Substitutions in an antibody Fv modelled against a deaminase

The starting design is an antibody Fv that sits against loops and helix edges of its target, 2-iminobutanoate/2-iminopropanoate deaminase. Nothing here was measured: all structures and outcomes come from computational prediction.

Target: MRKVFIVERKSIQTTKAPAAIGPYSQAIVAGSFVFVSGQMGLKPDGEMAGSSVEEQAAQALKNLKAILEEAGSSLTNVVKTTVFLADMQDFAVVNATYAQSFPGEPPARSAVQVARLPKDAKVEIEAIAKLEV

Starting design: VH: QVQLQQSGAELSKPGASVKMSCKASGYNAVVRPIHWIKQRPGQGLEWIGYILLLNNLTEYNQNFKDKATLTADKSSSTAYMELSSLTSEDSAVYYCARGRQGKLYWGQGTTLTVSS VL: DIQLTQSPSSLAVSAGDNVTMSCKSSQSLLNKNNLKNSLAWYQQKPGQSPKLLIYWASTRYSGVPDRFTGSGSGTDFTLTISRVQVEDLAIYYCHQYYNLFTFGGGTKLEIK

Predicted starting complex, target first:
């Protein structure tokens, strides 16, 4: 039996995405993986990017990209996403915007409707990625 | 910005070992791999391997598995390469390089001379 | 193991000429996750570390003059230098980062 590896973890912070406004990190690097907190359509200054789900999805993906790049990863290295929707009727619009961030073989994904998102957001996206080697 | 500072030139004898260093600076240095590359005089570039400082994950070119050993000191953000059983074929400039999204940032190189 | 073959091994041209050099990979360098080719070009002048010119096959690194152009995809890649200048004297290497790292053997550019 191999000795259990002590899990090193490093928190990630960048000003190119909305700051953490509660008890969470923008991302955590542990082992060879990056775990990115759910991103809403907030701009780095804290303002919502727009009222449409398309604008919010685009900004959420931009925030994911910025956090991943700070963490030593990239959208290319994403292996799993979870898409949280306020309204499943928005799925087609979100999916079209989402596809622009994953033009090749896409990561594994869950997409679900929730009762409500923080700040009455229309979409939230979280990701798990590998470190770039 | 990303800076890599390599240790100074080395003069060694055949059969000995040498250990050289590469210090990385910058925020989050430990989450990006440090690569090592060999260049003999008048020759091309050979990739040796990489080390990830955070957890000491390594990968080696098979041609260097019995020649090079990569280690790291996470607290000082320093990668090390030890070359063993030196021969004249090991005389080269050794670069460390740090990758970011398809881009390599190179250190200044460490010259190793192995002479009998 | 991914092999890169550069050609020609050397060439000599006059200042002002256009030059083209080739890098061929033993397997495709197309990253299926982002649809970009994991190929870079480096310039190495005598006594210096290699310097990045092009990455993702065709993206020019910041500060690189626009007379340097990368093209190609899959297994066949080209670096073109238009209006070659005396300071372009160097060895040019292709580099793959699709799986681990490999470098081509280099193309030496001399200016007559």
């Amino acid at each position: 039996m191999r000795k259990v590896f002590i899990v090193e973890r490093k928190s990630i912070q960048t000003t190119k995405a909305p700051a953490a406004i509660g008890p969470y990190s923008q991302a955590i690097v542990a082992g060879s993986f990056v775990f990115v907190s759910g991103q809403m359509g907030l701009k780095p200054d804290g303002e919502m990017a727009g009222s449409s789900v398309e604008e919010q999805a685009a900004q959420a993906l931009k925030n994911l990209k910025a956090i991943l790049e700070e963490a030593g990863s990239s959208l290319t290295n994403v292996v799993k996403t979870t898409v949280f929707l306020a309204d499943m009727q928005d799925f087609a619009v979100v999916n079209a915007t989402y596809a622009q961030s994953f033009p090749g073989e896409p990561p594994a994904r869950s997409a679900v409707q929730v009762a409500r998102l923080p700040k009455d957001a229309k979409v939230e996206i979280e990701a798990i990625a590998k470190l770039e080697v | 910005q990303v800076q890599l500072q390599q240790s100074g030139a080395e003069l060694s004898k055949p059969g000995a070992s040498v250990k050289m260093s590469c210090k990385a600076s910058g925020y989050n240095a430990v989450v990006r791999p440090i690569h090592w590359i060999k260049q003999r005089p008048g020759q091309g570039l050979e990739w040796i391997g990489y080390i990830l400082l955070l957890n000491n994950l390594t990968e080696y070119n098979q041609n260097f598995k019995d020649k090079a050993t990569l280690t790291a000191d996470k607290s000082s953000s320093t990668a090390y390469m030890e070359l063993s059983s030196l021969t004249s074929e090991d005389s080269a400039v050794y670069y460390c390089a740090r990758g970011r999204q398809g881009k390599l940032y190179w250190g200044q190189g460490t010259t190793l001379t192995v002479s009998s | 193991d991914i092999q890169l073959t550069q050609s020609p091994s050397s060439l000599a041209v006059s200042a002002g000429d256009n030059v083209t050099m080739s890098c061929k990979s033993s397997q495709s360098l197309l990253n299926k996750n982002n649809l970009k080719n994991s190929l870079a070009w480096y310039q190495q002048k005598p006594g210096q570390s290699p310097k990045l010119l092009i990455y993702w096959a065709s993206t020019r690194y910041s500060g690189v003059p626009d007379r340097f152009t990368g093209s190609g995809s899959g297994t066949d890649f080209t670096l073109t230098i238009s209006r070659v200048q005396v300071e372009d004297l160097a060895i040019y290497y292709c580099h793959q980062y699709y799986n681990l790292f490999t470098f081509g053997g280099g193309t030496k550019l001399e200016i007559k």

Binder residues are labelled HC (heavy chain) or LC (light chain) and numbered sequentially along each chain; unlabelled residues belong to the target. HC CDR-H1 lies across K10, V29 and the stretch from E69 to G72. HC P33 and HC Y50 meet the terminal V133, HC Q101 reaches E69 and E132, and framework HC K74 forms a salt bridge with E8. LC CDR-L1 covers T76 and the P103 to E105 loop. Each variant is built on and compared with the working design, the best up to that point.

1. Q: HC Y50, in CDR-H2, rests against V133. What does HC Y50T do? A: The variant ranks far worse and is dropped. The model cannot place it on the target with confidence, so new contacts are unknown. Threonine is probably too short to replace the ring's broad surface.

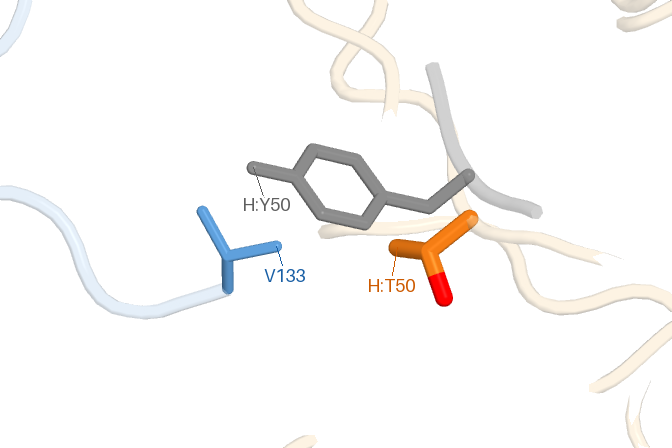
HC Y50T near target V133, with the old side chain in gray, the new one in orange and target residues in blue. Only one of the repeated predictions is pictured each time, with dashes for its possible hydrogen bonds; a bond that most other predictions lack is treated as absent in the text.

2. Q: LC N33 touches T76, hydrogen-bonds to its backbone and shares a main-chain hydrogen bond with G104. How does LC N33S fare? A: It scores about level and is not kept. Serine still touches T76 and bonds to G104, but the bond to T76 disappears, as does HC V31's contact with V29. The asparagine amide appears dispensable.

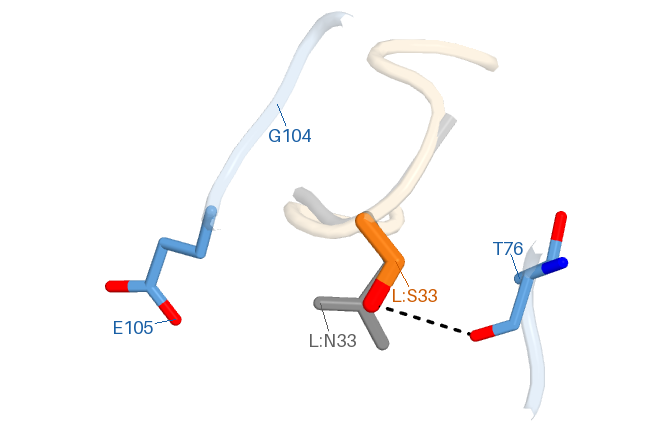
LC N33S with target T76, G104 and E105.

3. Q: HC Y50 meets V133, and LC L35 lies against P103 and G104. What follows from HC Y50R/LC L35F? A: The pair is predicted to bind much more weakly and is discarded. No reliable binding geometry emerges. A charged arginine may suit valine poorly, though this variant alone cannot separate the substitutions.

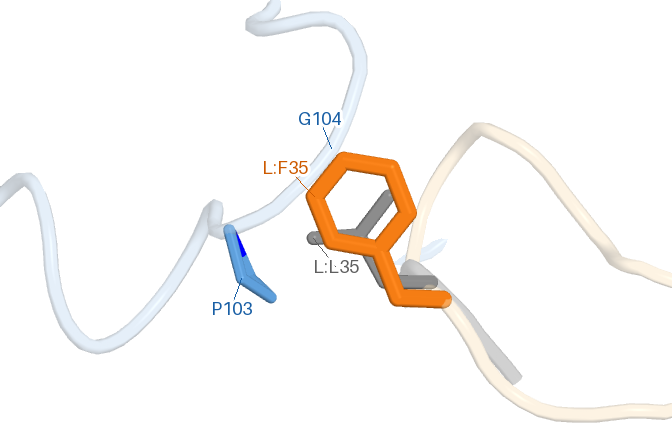
LC L35F with target P103 and G104.

4. Q: HC L53, in CDR-H2, makes no lasting target contact, while LC N33 engages T76 and G104. What about HC L53I/LC N33K? A: This variant scores above the starting design and becomes the working design. HC I53 also stays clear of the target. LC K33 keeps the T76 contact and G104 bond but loses the bond to T76, and HC R100 gains a salt bridge with E69. That bridge may help, but neither substitution can be credited alone.

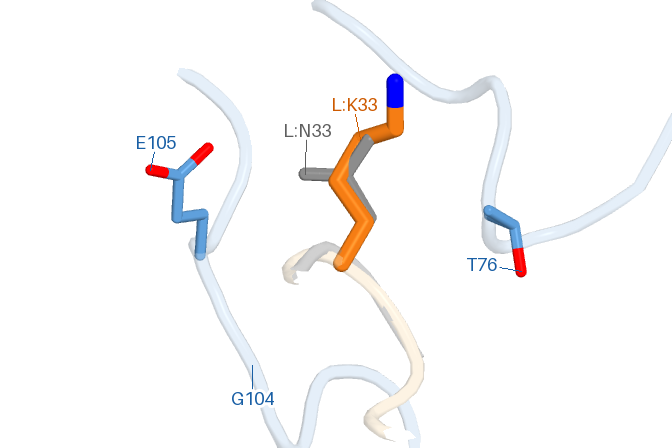
LC N33K with target T76, G104 and E105.

5. Q: HC N56, in CDR-H2, has no persistent partner on the target. Does HC N56Q matter? A: Predicted binding is essentially unchanged, so asparagine stays. Glutamine finds no partner either, suggesting that a longer amide has little to gain here.

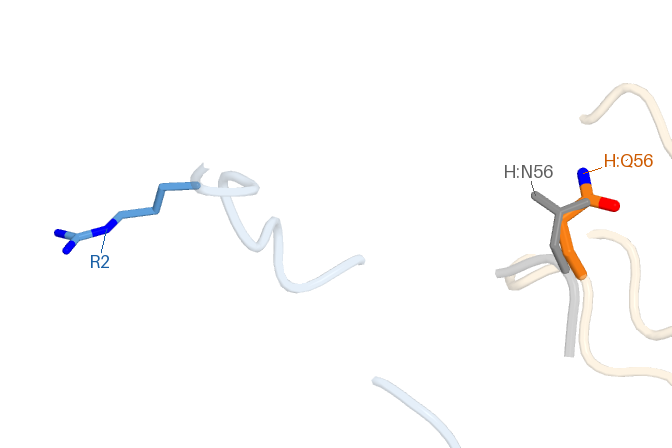
HC N56Q with target R2.

6. Q: HC N55 hydrogen-bonds to the G31 backbone, and LC N34 touches and hydrogen-bonds to T76. How does HC N55Q/LC N34G compare? A: It is expected to be a weaker binder and is set aside. HC Q55 keeps its bond and also presses against G31. LC G34 exchanges T76 for a main-chain bond with P103, LC K33 loses T76 and G104, and HC R100 no longer lies against E69. The disturbed LC loop is a plausible cause, although the substitutions are not separated.

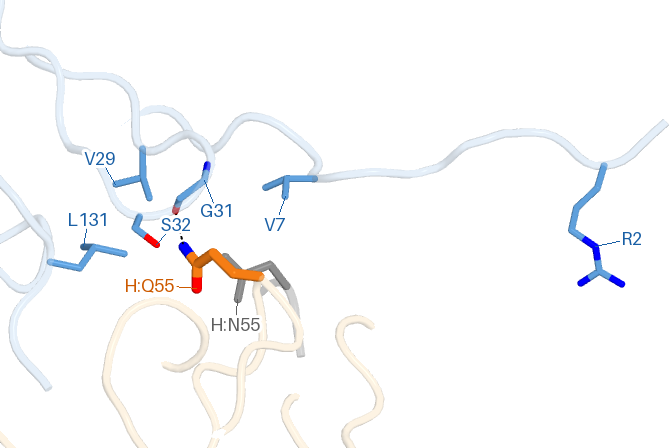
HC N55Q with nearby target residues, including V29, G31, S32 and L131.

7. Q: HC G99, in CDR-H3, makes no regular contact with the target. What happens with HC G99R? A: The variant is predicted to bind more tightly and is carried forward. Arginine lies along E132, forms a salt bridge with it and hydrogen-bonds to the V133 backbone. HC Y27 now reaches Q13, HC L52 reaches L131 and HC R32 bonds to the E70 backbone, while HC R100 loses its contact and bridge with E69. A long, positive side chain likely suits the target's acidic tail, which glycine could not reach.

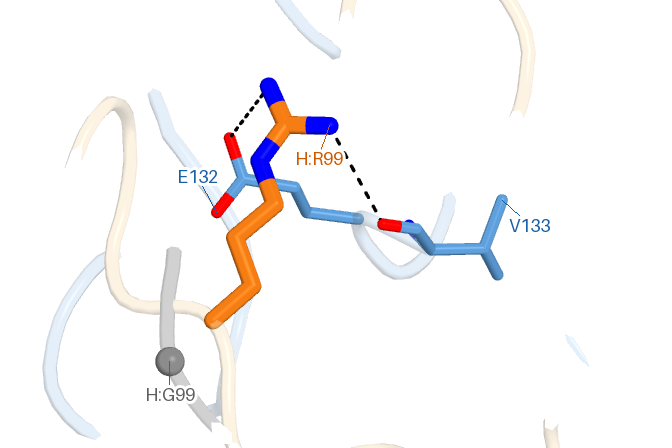
HC G99R with target E132 and V133.

8. Q: HC Y50 still touches V133. What is the effect of HC Y50M? A: It ranks worse, and tyrosine remains. Methionine does maintain the V133 contact, so the contacts alone do not explain the drop. Together with the threonine result, this suggests that the flat, rigid ring offers something beyond nonpolar reach.

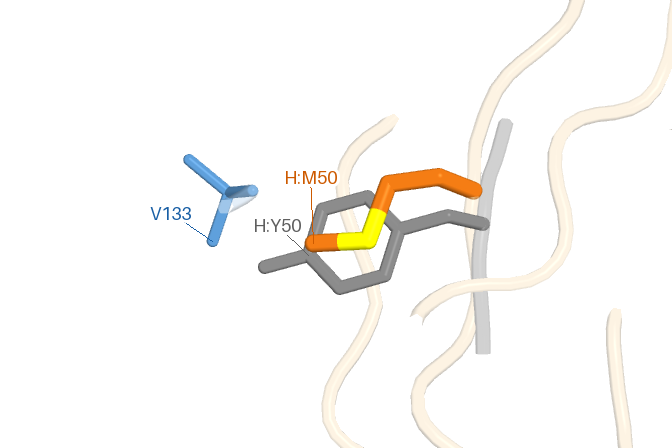
HC Y50M with target V133.

9. Q: LC K33 touches T76 and bonds through its main chain to G104. Where does LC K33L land? A: It ranks about even with the working design, which keeps lysine. Leucine touches T76 and E105 but lacks the G104 bond, and HC P33 gains contact with E132. The position seems tolerant, with no clear need for a positive charge.

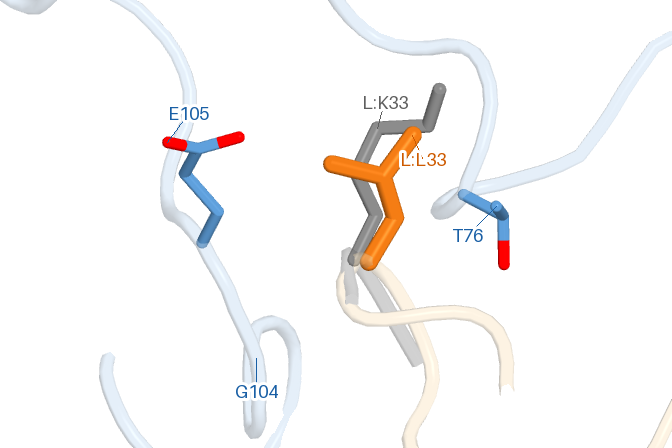
LC K33L with target T76, G104 and E105.

10. Q: HC V31, in CDR-H1, nestles among K10, V29 and A71. How does HC V31A do? A: Alanine is predicted to bind more weakly and is rejected. It makes no lasting target contact, and HC Q101 loses a hydrogen bond to E69. Valine's branched side chain probably fills a nonpolar patch that a methyl group cannot span.

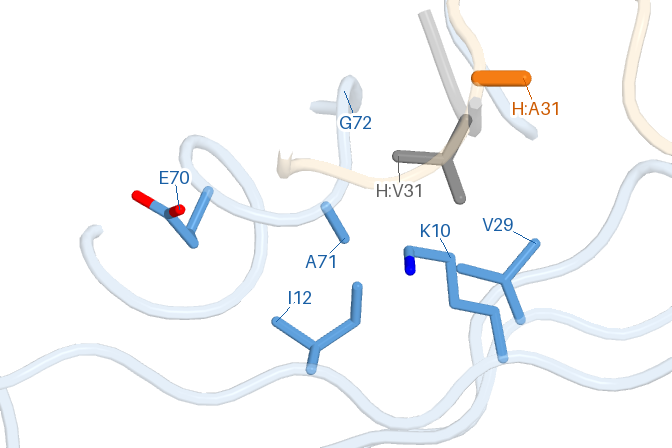
HC V31A with surrounding target residues, including K10, V29 and A71.

11. Q: LC L35 lies against P103 and G104. What does LC L35F do by itself? A: The ranking hardly moves, and leucine is retained. Phenylalanine covers the same residues. Elsewhere HC L57 gains S32, while HC Y27 loses Q13 and HC V31 loses A71. Either nonpolar side chain seems to fit, which points to HC Y50R as the likelier problem in variant 3.

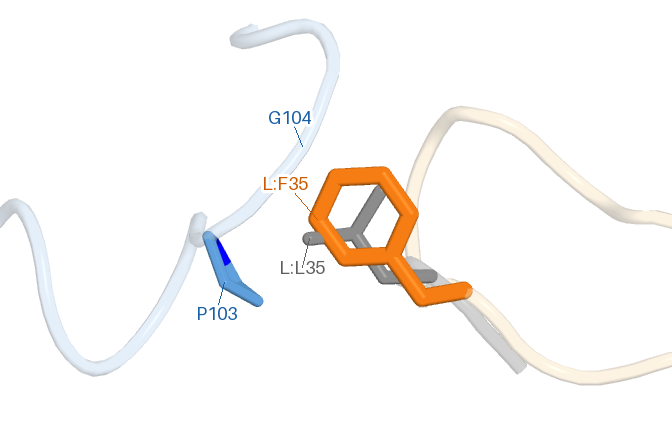
LC L35F with target P103 and G104.

12. Q: LC K33 and LC N34 both touch T76, the former hydrogen-bonding to G104 and the latter to T76. What comes of LC K33R/N34F? A: The pair scores below the working design and is dropped. LC R33 keeps the G104 bond and bonds to the T76 backbone; LC F34 touches T76 without a hydrogen bond. HC Q101 gains contact with E69, and the HC G102 backbone bonds to E132. Given the tolerance at LC 33, losing the asparagine is the likelier cost, though this remains an inference.

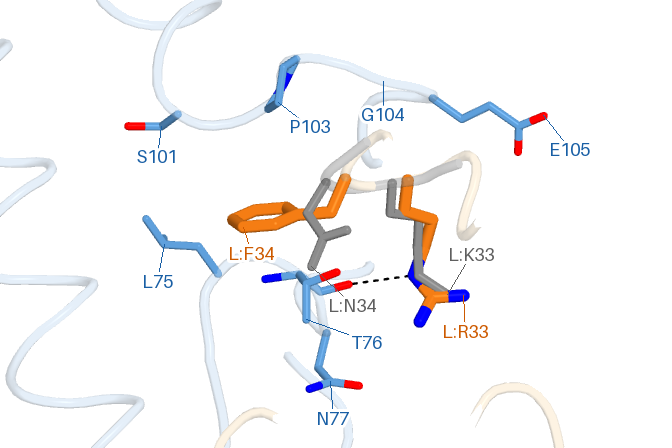
LC K33R/N34F with nearby target residues, including T76, P103, G104 and E105.

13. Q: LC N34 both touches T76 and hydrogen-bonds to it. How does LC N34V compare? A: A weaker binder is expected, so the working design stands. Valine preserves the contact but cannot form the bond. Asparagine's particular polar fit against T76 seems to matter more than simply occupying the space.

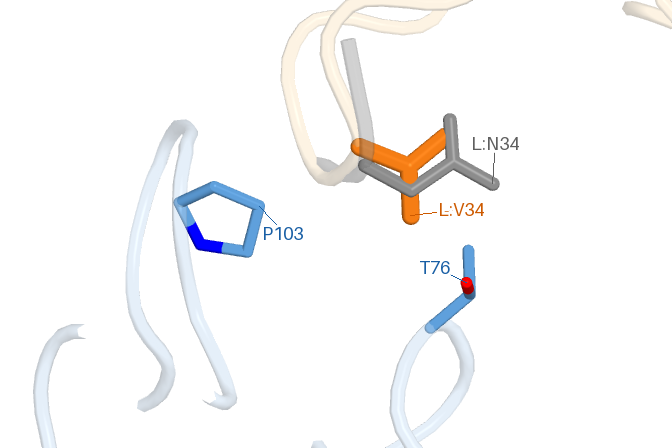
LC N34V with target T76 and P103.

14. Q: HC R32 hydrogen-bonds to the backbones of E69 and E70 and touches G72, while LC N31 only grazes T76. What does HC R32Y/LC N31L bring? A: It ranks worse and is not adopted. Both new residues reproduce the old contacts. HC L54 gains V29 and HC Q101 gains E69, but LC K33 loses its G104 bond. The contacts give no clear explanation; removing a positive charge beside the glutamates could contribute, but so could the LC substitution.

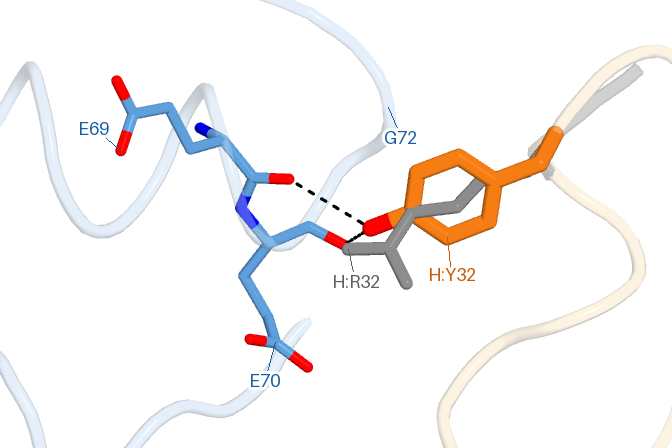
HC R32Y with target E69, E70 and G72.

15. Q: The amide of LC N34 hydrogen-bonds to T76, which it also touches. What about LC N34Q? A: This variant scores below the working design and is left behind. Glutamine keeps both interactions with T76, while HC Q101 gains contact with E69 and HC V31 loses A71. A hydrogen bond alone is evidently insufficient, and asparagine's shorter reach may position the loop better.

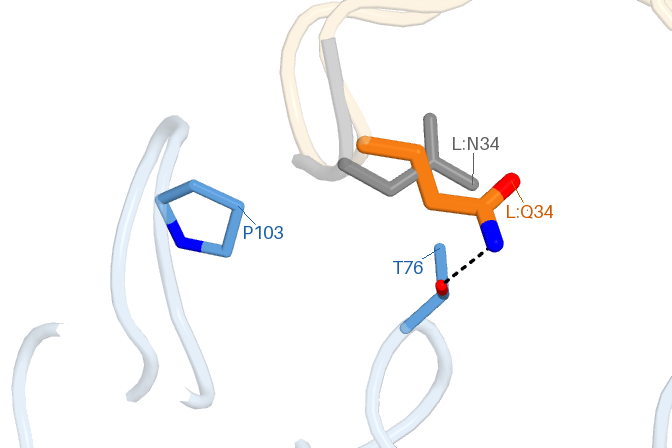
LC N34Q with target T76 and P103.

16. Q: In the working design, HC L54 of CDR-H2 lies against E8 and K10. How does HC L54M fare? A: No real change in binding is predicted, and leucine stays. Methionine shifts to V29, and HC R32 loses its bond to the E70 backbone. One nonpolar contact seems to substitute for another.

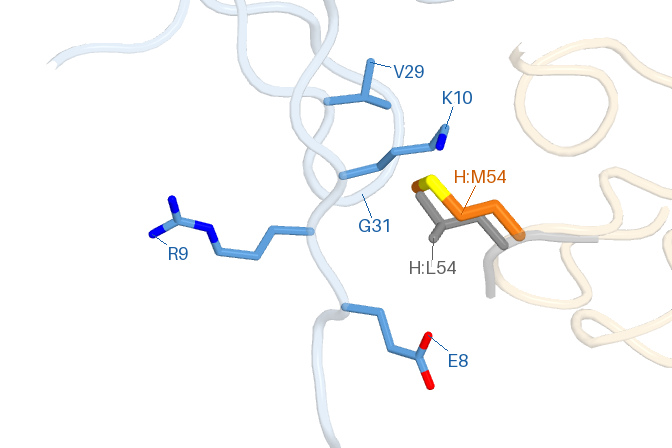
HC L54M with nearby target residues, including E8, K10 and V29.

17. Q: HC P33, in CDR-H1, touches V133. What does HC P33F do? A: It is expected to be a stronger binder and becomes the working design. The ring spreads across L131, E132 and V133. HC H35 and HC R99 now lie against V133, and the HC G102 backbone bonds to E132. HC R32 loses its bond to the E69 backbone and HC R99 its salt bridge with E132, but broader coverage of the tail apparently outweighs these losses.

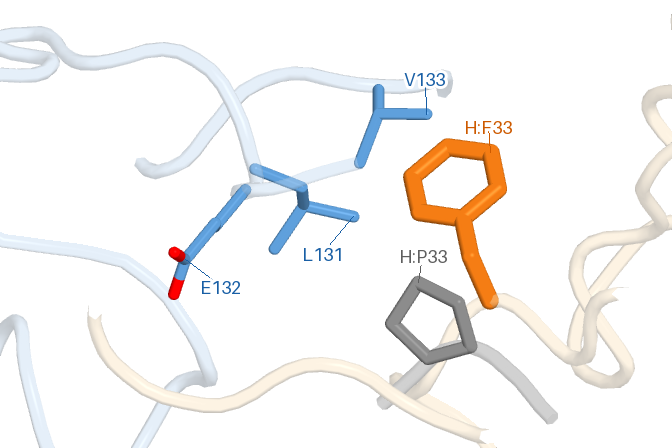
HC P33F with target L131, E132 and V133.

The best design overall is variant 17, carrying HC P33F/L53I/G99R and LC N33K. It ranks far better than the starting design, and its interface is modelled with confidence.

Final design: VH: QVQLQQSGAELSKPGASVKMSCKASGYNAVVRFIHWIKQRPGQGLEWIGYILILNNLTEYNQNFKDKATLTADKSSSTAYMELSSLTSEDSAVYYCARRRQGKLYWGQGTTLTVSS VL: DIQLTQSPSSLAVSAGDNVTMSCKSSQSLLNKKNLKNSLAWYQQKPGQSPKLLIYWASTRYSGVPDRFTGSGSGTDFTLTISRVQVEDLAIYYCHQYYNLFTFGGGTKLEIK

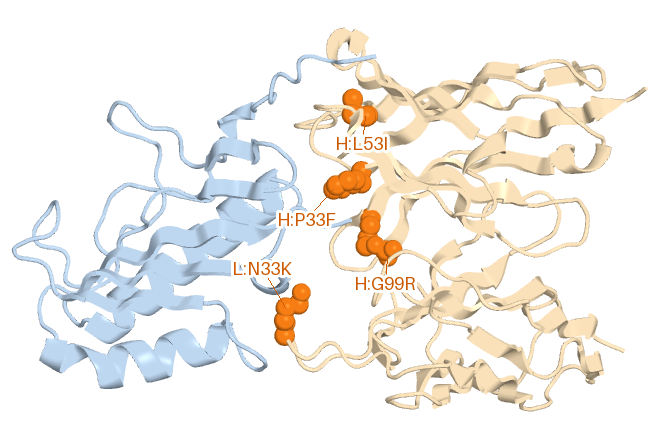
The whole final complex, with the target pale blue, the binder pale orange and side chains that differ from the start as orange spheres.

The predictions favor a binder that encloses the target's L131 to V133 tail. That means a broad aromatic ring at HC 33, tyrosine at HC 50 and arginine at HC 99, whose reach and backbone hydrogen bond persist even without its salt bridge. HC H35, L52, Q101 and G102 complete this region.

Elsewhere, the predictions favor valine at HC 31 against K10 and V29, and asparagine at LC 34 against T76. HC N28 with E70, HC K74 with E8, HC R100 and Q101 with E69, and LC K32 with E105 supply polar contacts whose individual value is untested. LC 33 accepts varied side chains, LC 35 and HC 54 accept the nonpolar alternatives tried, and HC 56 accepts either amide.

The changes to avoid, on these predictions, are replacing the HC Y50 ring, shrinking HC V31 and exchanging LC N34, even for glutamine.